User: The target is an N-acetyltransferase from Bacillaceae.

Target sequence: MLFAQSEEKIRIEAYTRHDNAMRKVFTRCNFQKEGYLRHSWENDDGTVDNSLIYAIIRKDWEQKTKTPVKIDGVPY

Starting nanobody, numbered sequentially: QVQLQESGGGLVQAGGSLRLSCAASEHIDSLLQTGWFRQAPGKEREFVAAIAFFLDSTYYADSVKGRFTISRDNAKRTQYLQMSSLKPEDTAVYYCAANRRINLNFRPPNYAYWGQGTQVTVSS

This is the structural model for those sequences.
Amino acid sequence: MLFAQSEEKIRIEAYTRHDNAMRKVFTRCNFQKEGYLRHSWENDDGTVDNSLIYAIIRKDWEQKTKTPVKIDGVPY
Amino acid sequence: QVQLQESGGGLVQAGGSLRLSCAASEHIDSLLQTGWFRQAPGKEREFVAAIAFFLDSTYYADSVKGRFTISRDNAKRTQYLQMSSLKPEDTAVYYCAANRRINLNFRPPNYAYWGQGTQVTVSS
Repeated sequence: MLFAQSEEKIRIEAYTRHDNAMRKVFTRCNFQKEGYLRHSWENDDGTVDNSLIYAIIRKDWEQKTKTPVKIDGVPY
Repeated sequence: QVQLQESGGGLVQAGGSLRLSCAASEHIDSLLQTGWFRQAPGKEREFVAAIAFFLDSTYYADSVKGRFTISRDNAKRTQYLQMSSLKPEDTAVYYCAANRRINLNFRPPNYAYWGQGTQVTVSS
């Protein structure tokens, strides 16, 4: 249960490497992809990779809705 | 502010078992990802085990797979590390760690909250 009624949180964020199979799990759980973060994943050997941020908001969890991620609609 | 308190460390013979506990000052449901790290003298803090509550997934360092088990009791605000078949190379200070976010890159900078550590010493 991601959003208990006794809690005040309104958003949960999840980060994974850009090629991780967990992308499908987040999508099935109604998380939405909110960004591709270049050079944000430091591997143990010091090399860098990219990550994805997924998030779900309380509104969408409780109402079973899909509030749009409007990145392309915002100038600059 | 989340406070984490480890307990259960001590001296144990090789081949023995030990159970570590980590109590949290908040309801652990808000700590979506918790785990254990360890640091031996002269070495960097290294990942041991993690659990992501929502994913019902556990993750282990290769060096402890099959010997250590991480678990959580949300009602008691506690996570546990059951250690079995202990080896002298498991000797370290063990740290409980937590985050309100899920980050599957299990590196120390990605955890927001840390306990003070509990010493585990495995004698040969």

Model: All structures and binding outcomes here are computed, not measured.

User: The first design changes the nanobody's aspartate 29 to asparagine, serine 57 to lysine and asparagine 105 to histidine. Asp29 sits near the target's Glu7, Ser57 is free, and Asn105 touches target Trp41 and hydrogen-bonds to Glu42's backbone. Does binding go down?

Model: No, it is predicted to go up, making this the baseline. Asn29 removes a like-charge pairing, Lys57 reaches target Met22, and His105 adds packing against Glu42. Any of these could contribute.

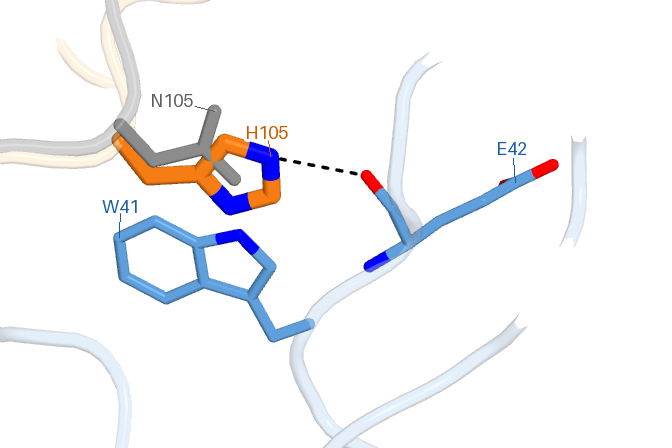
Asparagine 105 to histidine beside Trp41 and Glu42, with the old side chain gray, the new orange and target residues blue. In every panel, a dashed line is a polar contact in that particular model; some don't hold up in repeat predictions, and the text doesn't count them.

User: Arg107 in CDR3 bonds to target Glu42's backbone and pairs with Asp44. Is arginine 107 to lysine an improvement or a regression?

Model: Neither; it is predicted to perform on par, so the baseline stays. Lysine loses the backbone bond but keeps the salt bridge, which may suffice.

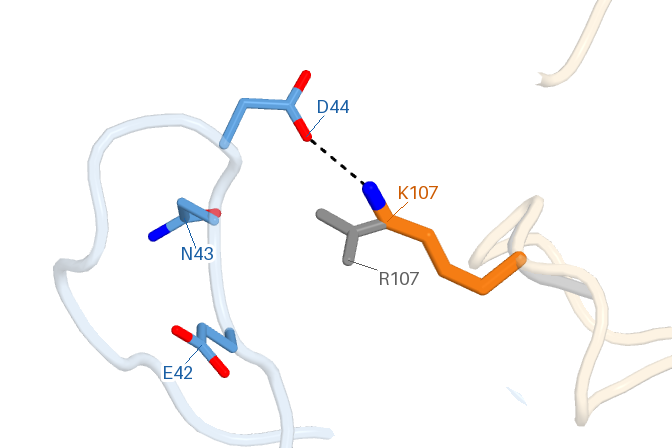
Arginine 107 to lysine, with target Glu42, Asn43 and Asp44.

User: What about serine 30 to arginine, phenylalanine 54 to threonine and tyrosine 59 to arginine? Phe54 in CDR2 rests against target Leu2, Phe26, Cys29 and Phe31, while the others only graze the target.

Model: Complex formation is predicted to be disfavoured. Both arginines remain peripheral, and Thr54 loses the hydrophobic patch, probably being too small and polar for it.

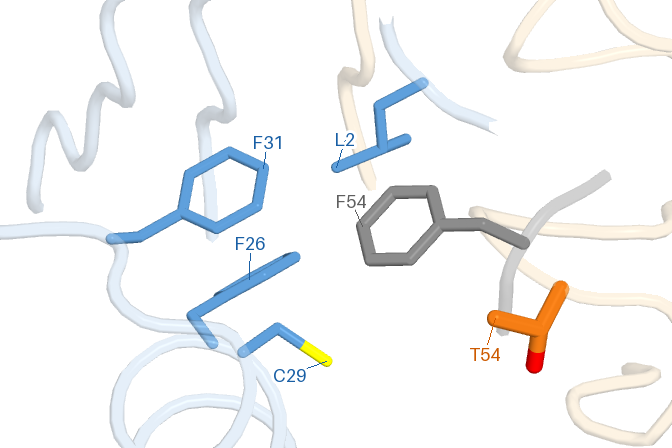
Phenylalanine 54 to threonine, with target Leu2, Phe26, Cys29 and Phe31.

User: Leu55 lies against Met22 and Phe26 on the target's helix. Does binding survive leucine 55 to tyrosine intact?

Model: Yes, in the prediction, though the baseline is retained. Tyrosine shifts to target Val25, apparently trading one hydrophobic contact for another.

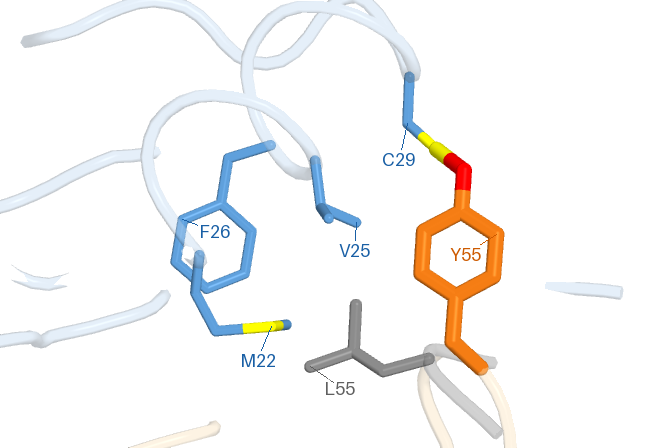
Leucine 55 to tyrosine, with target Met22, Val25, Phe26 and Cys29.

User: Take leucine 32 to glycine, leucine 55 to phenylalanine and leucine 104 to glycine. Leu32 touches target Ile12, the other two touch Met22, and Leu104 also bonds backbone to backbone with Tyr15. Is that neutral?

Model: No, it is predicted to be very detrimental, and no reliable bound arrangement emerges. The glycines may strip away packing and loosen the loops, but no single substitution can be blamed.

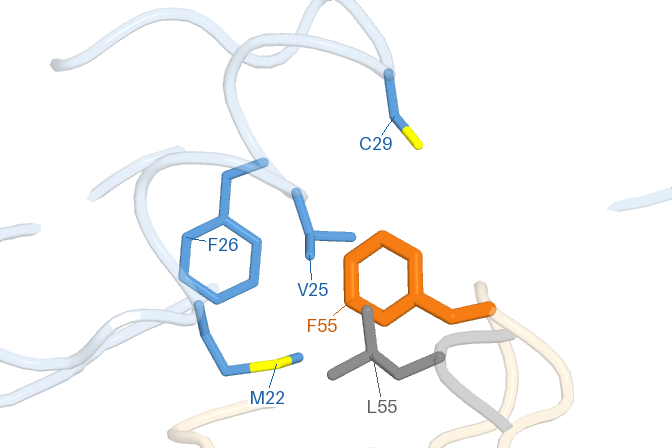
Leucine 55 to phenylalanine, with target Met22, Val25, Phe26 and Cys29.

User: Lys57 leans on target Met22. If I introduce lysine 57 to arginine, does binding drop?

Model: No, predicted binding holds steady, and the baseline keeps lysine. Arginine also reaches Met22, so either long side chain seems to serve.

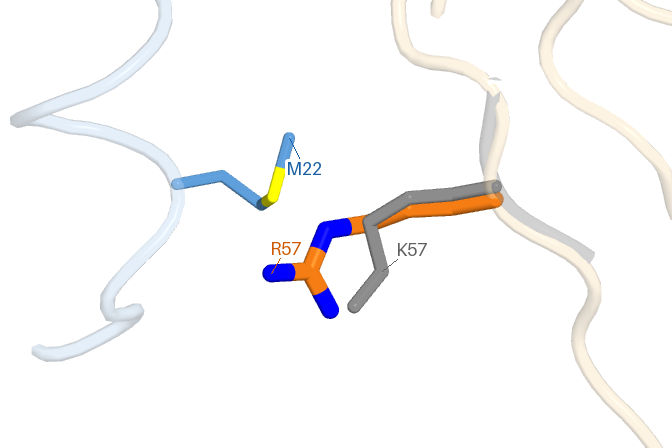
Lysine 57 to arginine, with target Met22.

User: Next come phenylalanine 54 to leucine, arginine 101 to lysine, asparagine 103 to aspartate and histidine 105 to asparagine. Phe54 covers the hydrophobic patch, and the others line target Glu13, Tyr15 and Trp41. Improvement or regression?

Model: A predicted regression. Leu54 keeps only target Leu2, Lys101 lacks arginine's salt bridge to Glu13, and Asn105 packs less, while Asp103 still touches Tyr15. Losing the ring at 54 is one plausible cause.

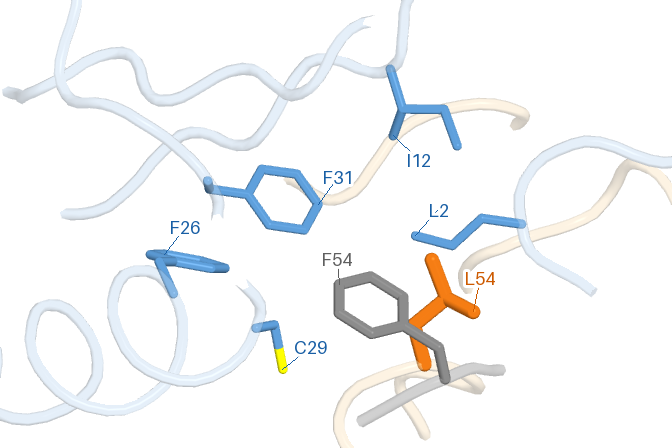
Phenylalanine 54 to leucine, with target Leu2, Ile12, Phe26, Cys29 and Phe31.

User: What follows from asparagine 29 to aspartate, tyrosine 59 to arginine and leucine 104 to tyrosine? Asn29 brushes target Lys9, Tyr59 brushes Met22, and Leu104 holds Tyr15 and Met22.

Model: The complex is predicted to be less favoured. Tyr104 adds target Phe26, but the nanobody's Leu55 and Lys57 lose their helix contacts, suggesting crowding. Asp29 again sits near target Glu7, and Arg59 touches nothing steadily.

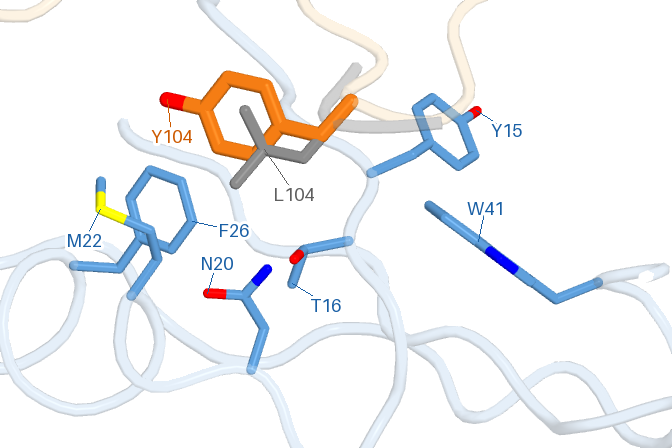
Leucine 104 to tyrosine, with target Tyr15, Thr16, Asn20, Met22, Phe26 and Trp41.

User: Tyr59 just skims target Met22. Does binding survive tyrosine 59 to phenylalanine?

Model: Yes, it is predicted to stay intact, with no change of baseline. Phenylalanine settles against Met22, and the hydroxyl appears dispensable.

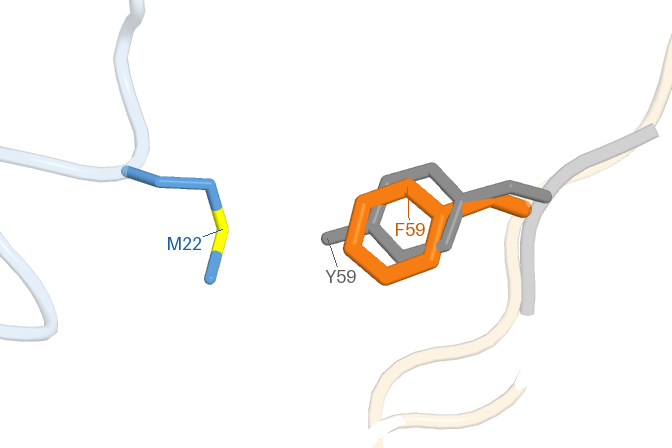
Tyrosine 59 to phenylalanine, with target Met22.

User: Consider leucine 32 to glutamate, alanine 52 to leucine, phenylalanine 53 to lysine and arginine 101 to lysine. Leu32 touches target Ile12, Arg101 meets Glu13 and Tyr15, and the other two have no stable contact. Is this neutral?

Model: No, it is predicted to be highly beneficial and becomes the baseline. Glu32 in CDR1 keeps Ile12 and gains a salt bridge to target Lys9, while Lys101 pairs with Glu13. Leu52 makes no contact, and Lys53 lies near Lys9's like charge. The new bridge is a plausible reason, though it is not isolated.

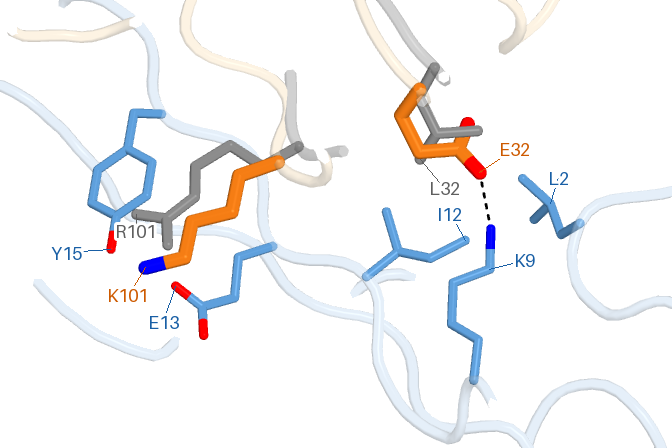
Leucine 32 to glutamate and arginine 101 to lysine, with target Leu2, Lys9, Ile12, Glu13 and Tyr15.

User: Ser30 skims target Glu7 and Lys9, Lys101 pairs with Glu13, and His105 holds Trp41 and Glu42. With serine 30 to leucine, lysine 101 to arginine and histidine 105 to tryptophan, does binding go down?

Model: Yes, predicted binding drops sharply. Leu30 gains packing and Arg101 keeps the bridge, but Trp105 and the nanobody's Arg107 both lose their bonds to Glu42's backbone. The larger ring may displace the loop.

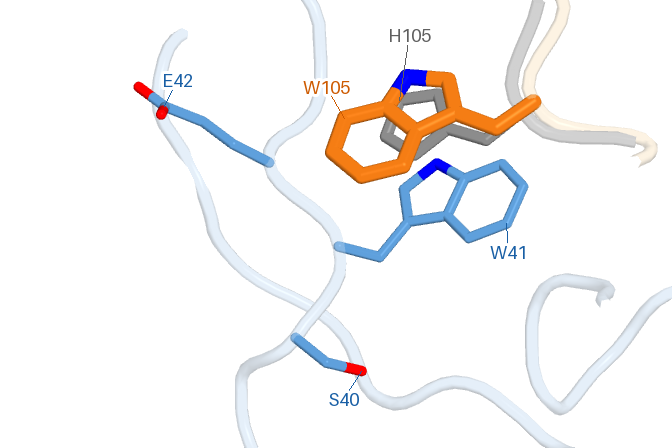
Histidine 105 to tryptophan, with target Ser40, Trp41 and Glu42.

User: Asp56 in CDR2 has no lasting target contact. Is aspartate 56 to glycine an improvement or a regression?

Model: A predicted improvement, and the new baseline. Glycine makes no contact either, so contacts don't explain it; perhaps it eases the loop's turn.

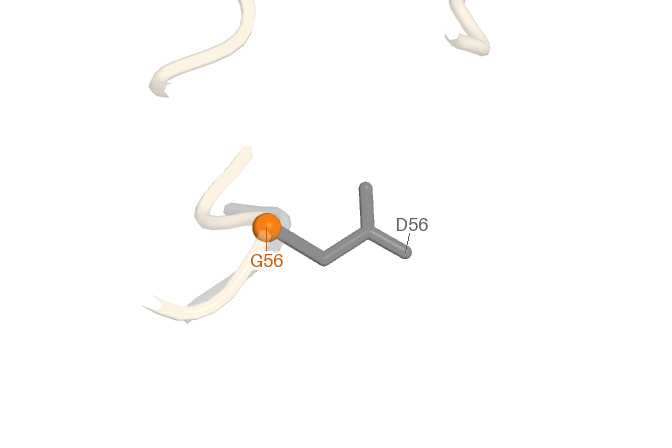
Aspartate 56 to glycine, with no target residue close enough to draw.

User: How do asparagine 29 to phenylalanine, glutamate 32 to leucine, lysine 53 to tryptophan and histidine 105 to asparagine fare? Asn29 grazes the target's Glu7 and Lys9, Glu32 pairs with Lys9, Lys53 now pairs with Glu7, and His105 holds Trp41 and Glu42.

Model: Complex formation is predicted to be strongly disfavoured. Asn105 keeps its contacts and Leu32 touches Ile12, but neither new aromatic engages. Both salt bridges vanish, which probably matters.

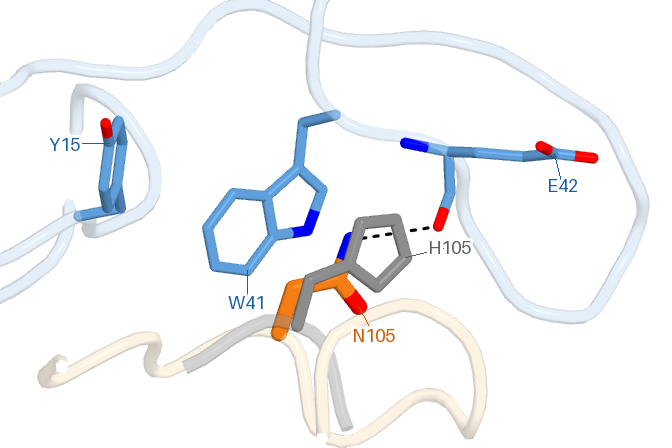
Histidine 105 to asparagine, with target Tyr15, Trp41 and Glu42.

User: Does binding survive leucine 55 to valine, lysine 101 to leucine, asparagine 103 to leucine and histidine 105 to threonine? Leu55 now only skims the target's helix, and the others contact its Glu13, Tyr15, Trp41 and Glu42.

Model: No, it is predicted to weaken greatly. Val55 changes little and the leucines add packing, but the Glu13 bridge and position 105's bond to Glu42 disappear. Hydrophobic contact seems a poor replacement for them.

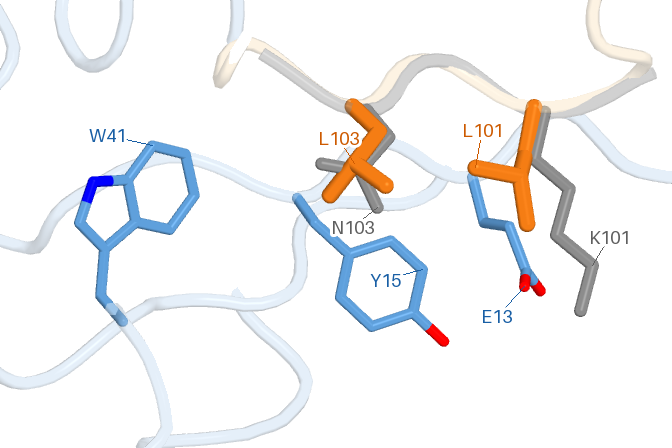
Lysine 101 to leucine and asparagine 103 to leucine, with target Glu13, Tyr15 and Trp41.

User: Suppose asparagine 29 to aspartate accompanies glutamate 32 to leucine, lysine 53 to tryptophan and histidine 105 to asparagine, again replacing contacts with target Glu7, Lys9 and Trp41. Is that neutral?

Model: No, it is predicted to be detrimental, again with both bridges gone. The loss is smaller than with Phe29. Neither residue 29 holds the target, so contacts there don't explain the difference.

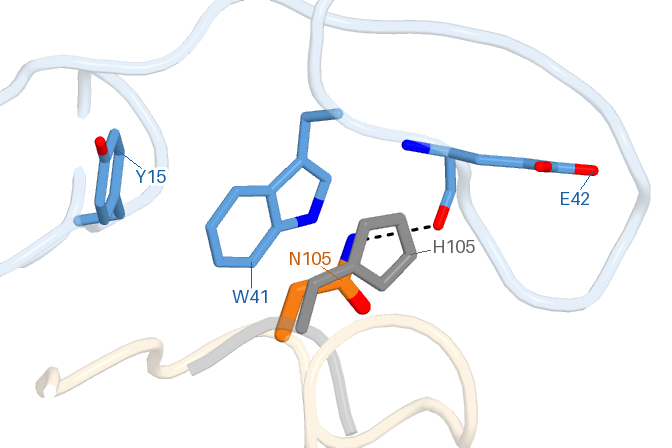
Histidine 105 to asparagine, with target Tyr15, Trp41 and Glu42.

User: Ile102 bonds backbone to backbone with Glu13 and Tyr15 on the target's strand, and touches Ala14 and Phe26. Does isoleucine 102 to phenylalanine lower binding?

Model: Yes, predicted binding falls steeply. The backbone bonds remain, but the ring trades Phe26 for Ile12. Isoleucine's compact, branched shape probably fits better between strand and helix.

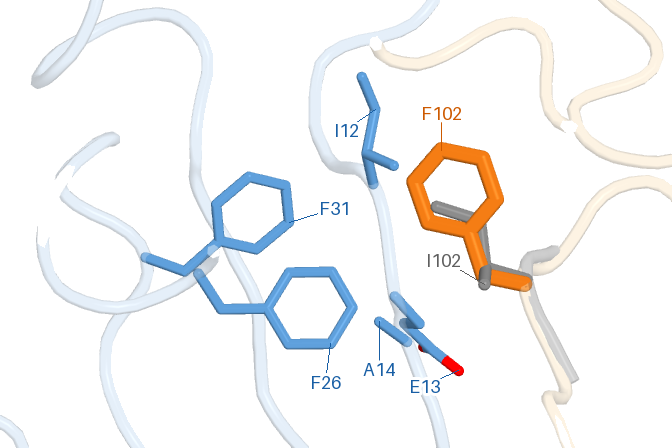
Isoleucine 102 to phenylalanine, with target Ile12, Glu13, Ala14, Phe26 and Phe31.

User: Asn103 rests on target Tyr15. Is asparagine 103 to proline an improvement or a regression?

Model: A large predicted regression. Proline hardly reaches Tyr15, and its rigid backbone may strain the stretch that pairs with the target's strand.

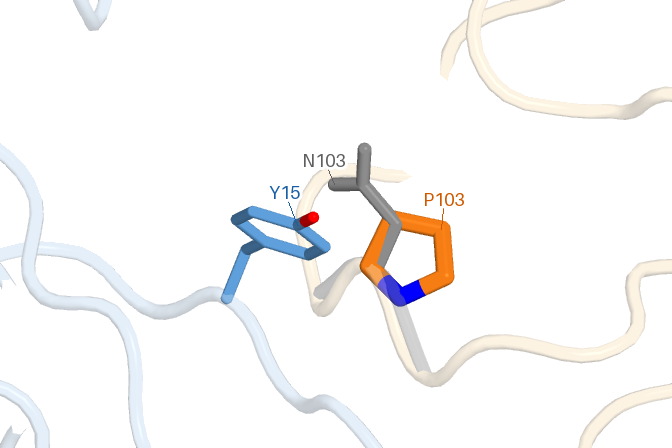
Asparagine 103 to proline, with target Tyr15.

User: Tyr59 still only brushes target Met22. What does tyrosine 59 to lysine do?

Model: Complex formation is predicted to be much less favoured. Lysine makes no steady contact, and the nanobody's Phe54 loses target Met22, Val25 and Phe26. Since phenylalanine is tolerated and both Arg59 designs fare worse, a ring here may support CDR2.

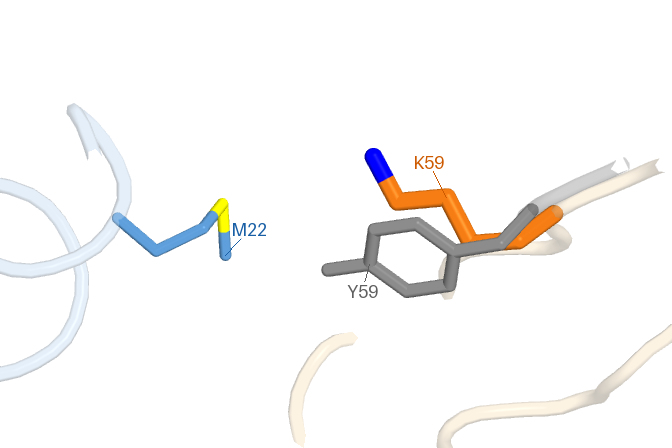
Tyrosine 59 to lysine, with target Met22.

User: Which design is best overall?

Model: The baseline with Gly56, predicted to bind far better than the start. It also carries Asn29, Glu32, Leu52, Lys53, Lys57, Lys101 and His105.

Final sequence: QVQLQESGGGLVQAGGSLRLSCAASEHINSLEQTGWFRQAPGKEREFVAAILKFLGKTYYADSVKGRFTISRDNAKRTQYLQMSSLKPEDTAVYYCAANRKINLHFRPPNYAYWGQGTQVTVSS

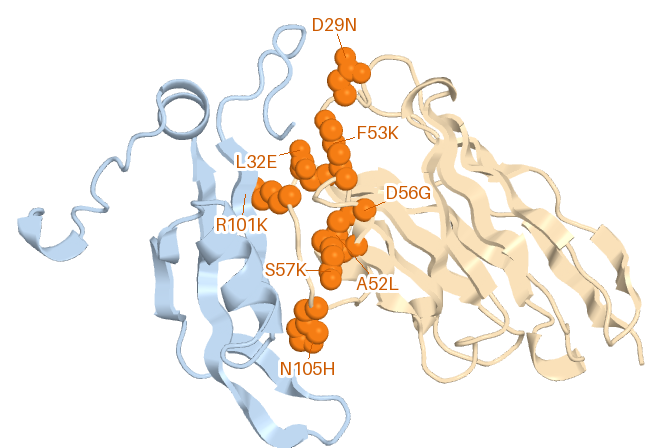
The final complex, with the target pale blue, the nanobody pale orange and side chains that differ from the start as orange spheres.

User: What does this target want from a binder?

Model: The predictions favor a CDR3 whose Ile102 and Leu104 pair backbones with the target's Glu13 to Tyr15 strand, and Phe54 covering the hydrophobic patch around target Phe26. Around that core they favor complementary charges: the nanobody's Glu32 for target Lys9, Lys53 for Glu7, Lys101 for Glu13, and arginine or lysine at 107 for Asp44. His105 suits target Trp41 and Glu42, while nanobody position 56 prefers glycine, 57 accepts lysine or arginine, and 59 wants an aromatic ring.

They argue against phenylalanine at 102, proline at 103 and lysine at 59. Less certainly, because the substitutions come in groups, they disfavour shrinking 54, putting tyrosine or glycine at 104 or tryptophan at 105, and trading salt bridges for hydrophobic side chains.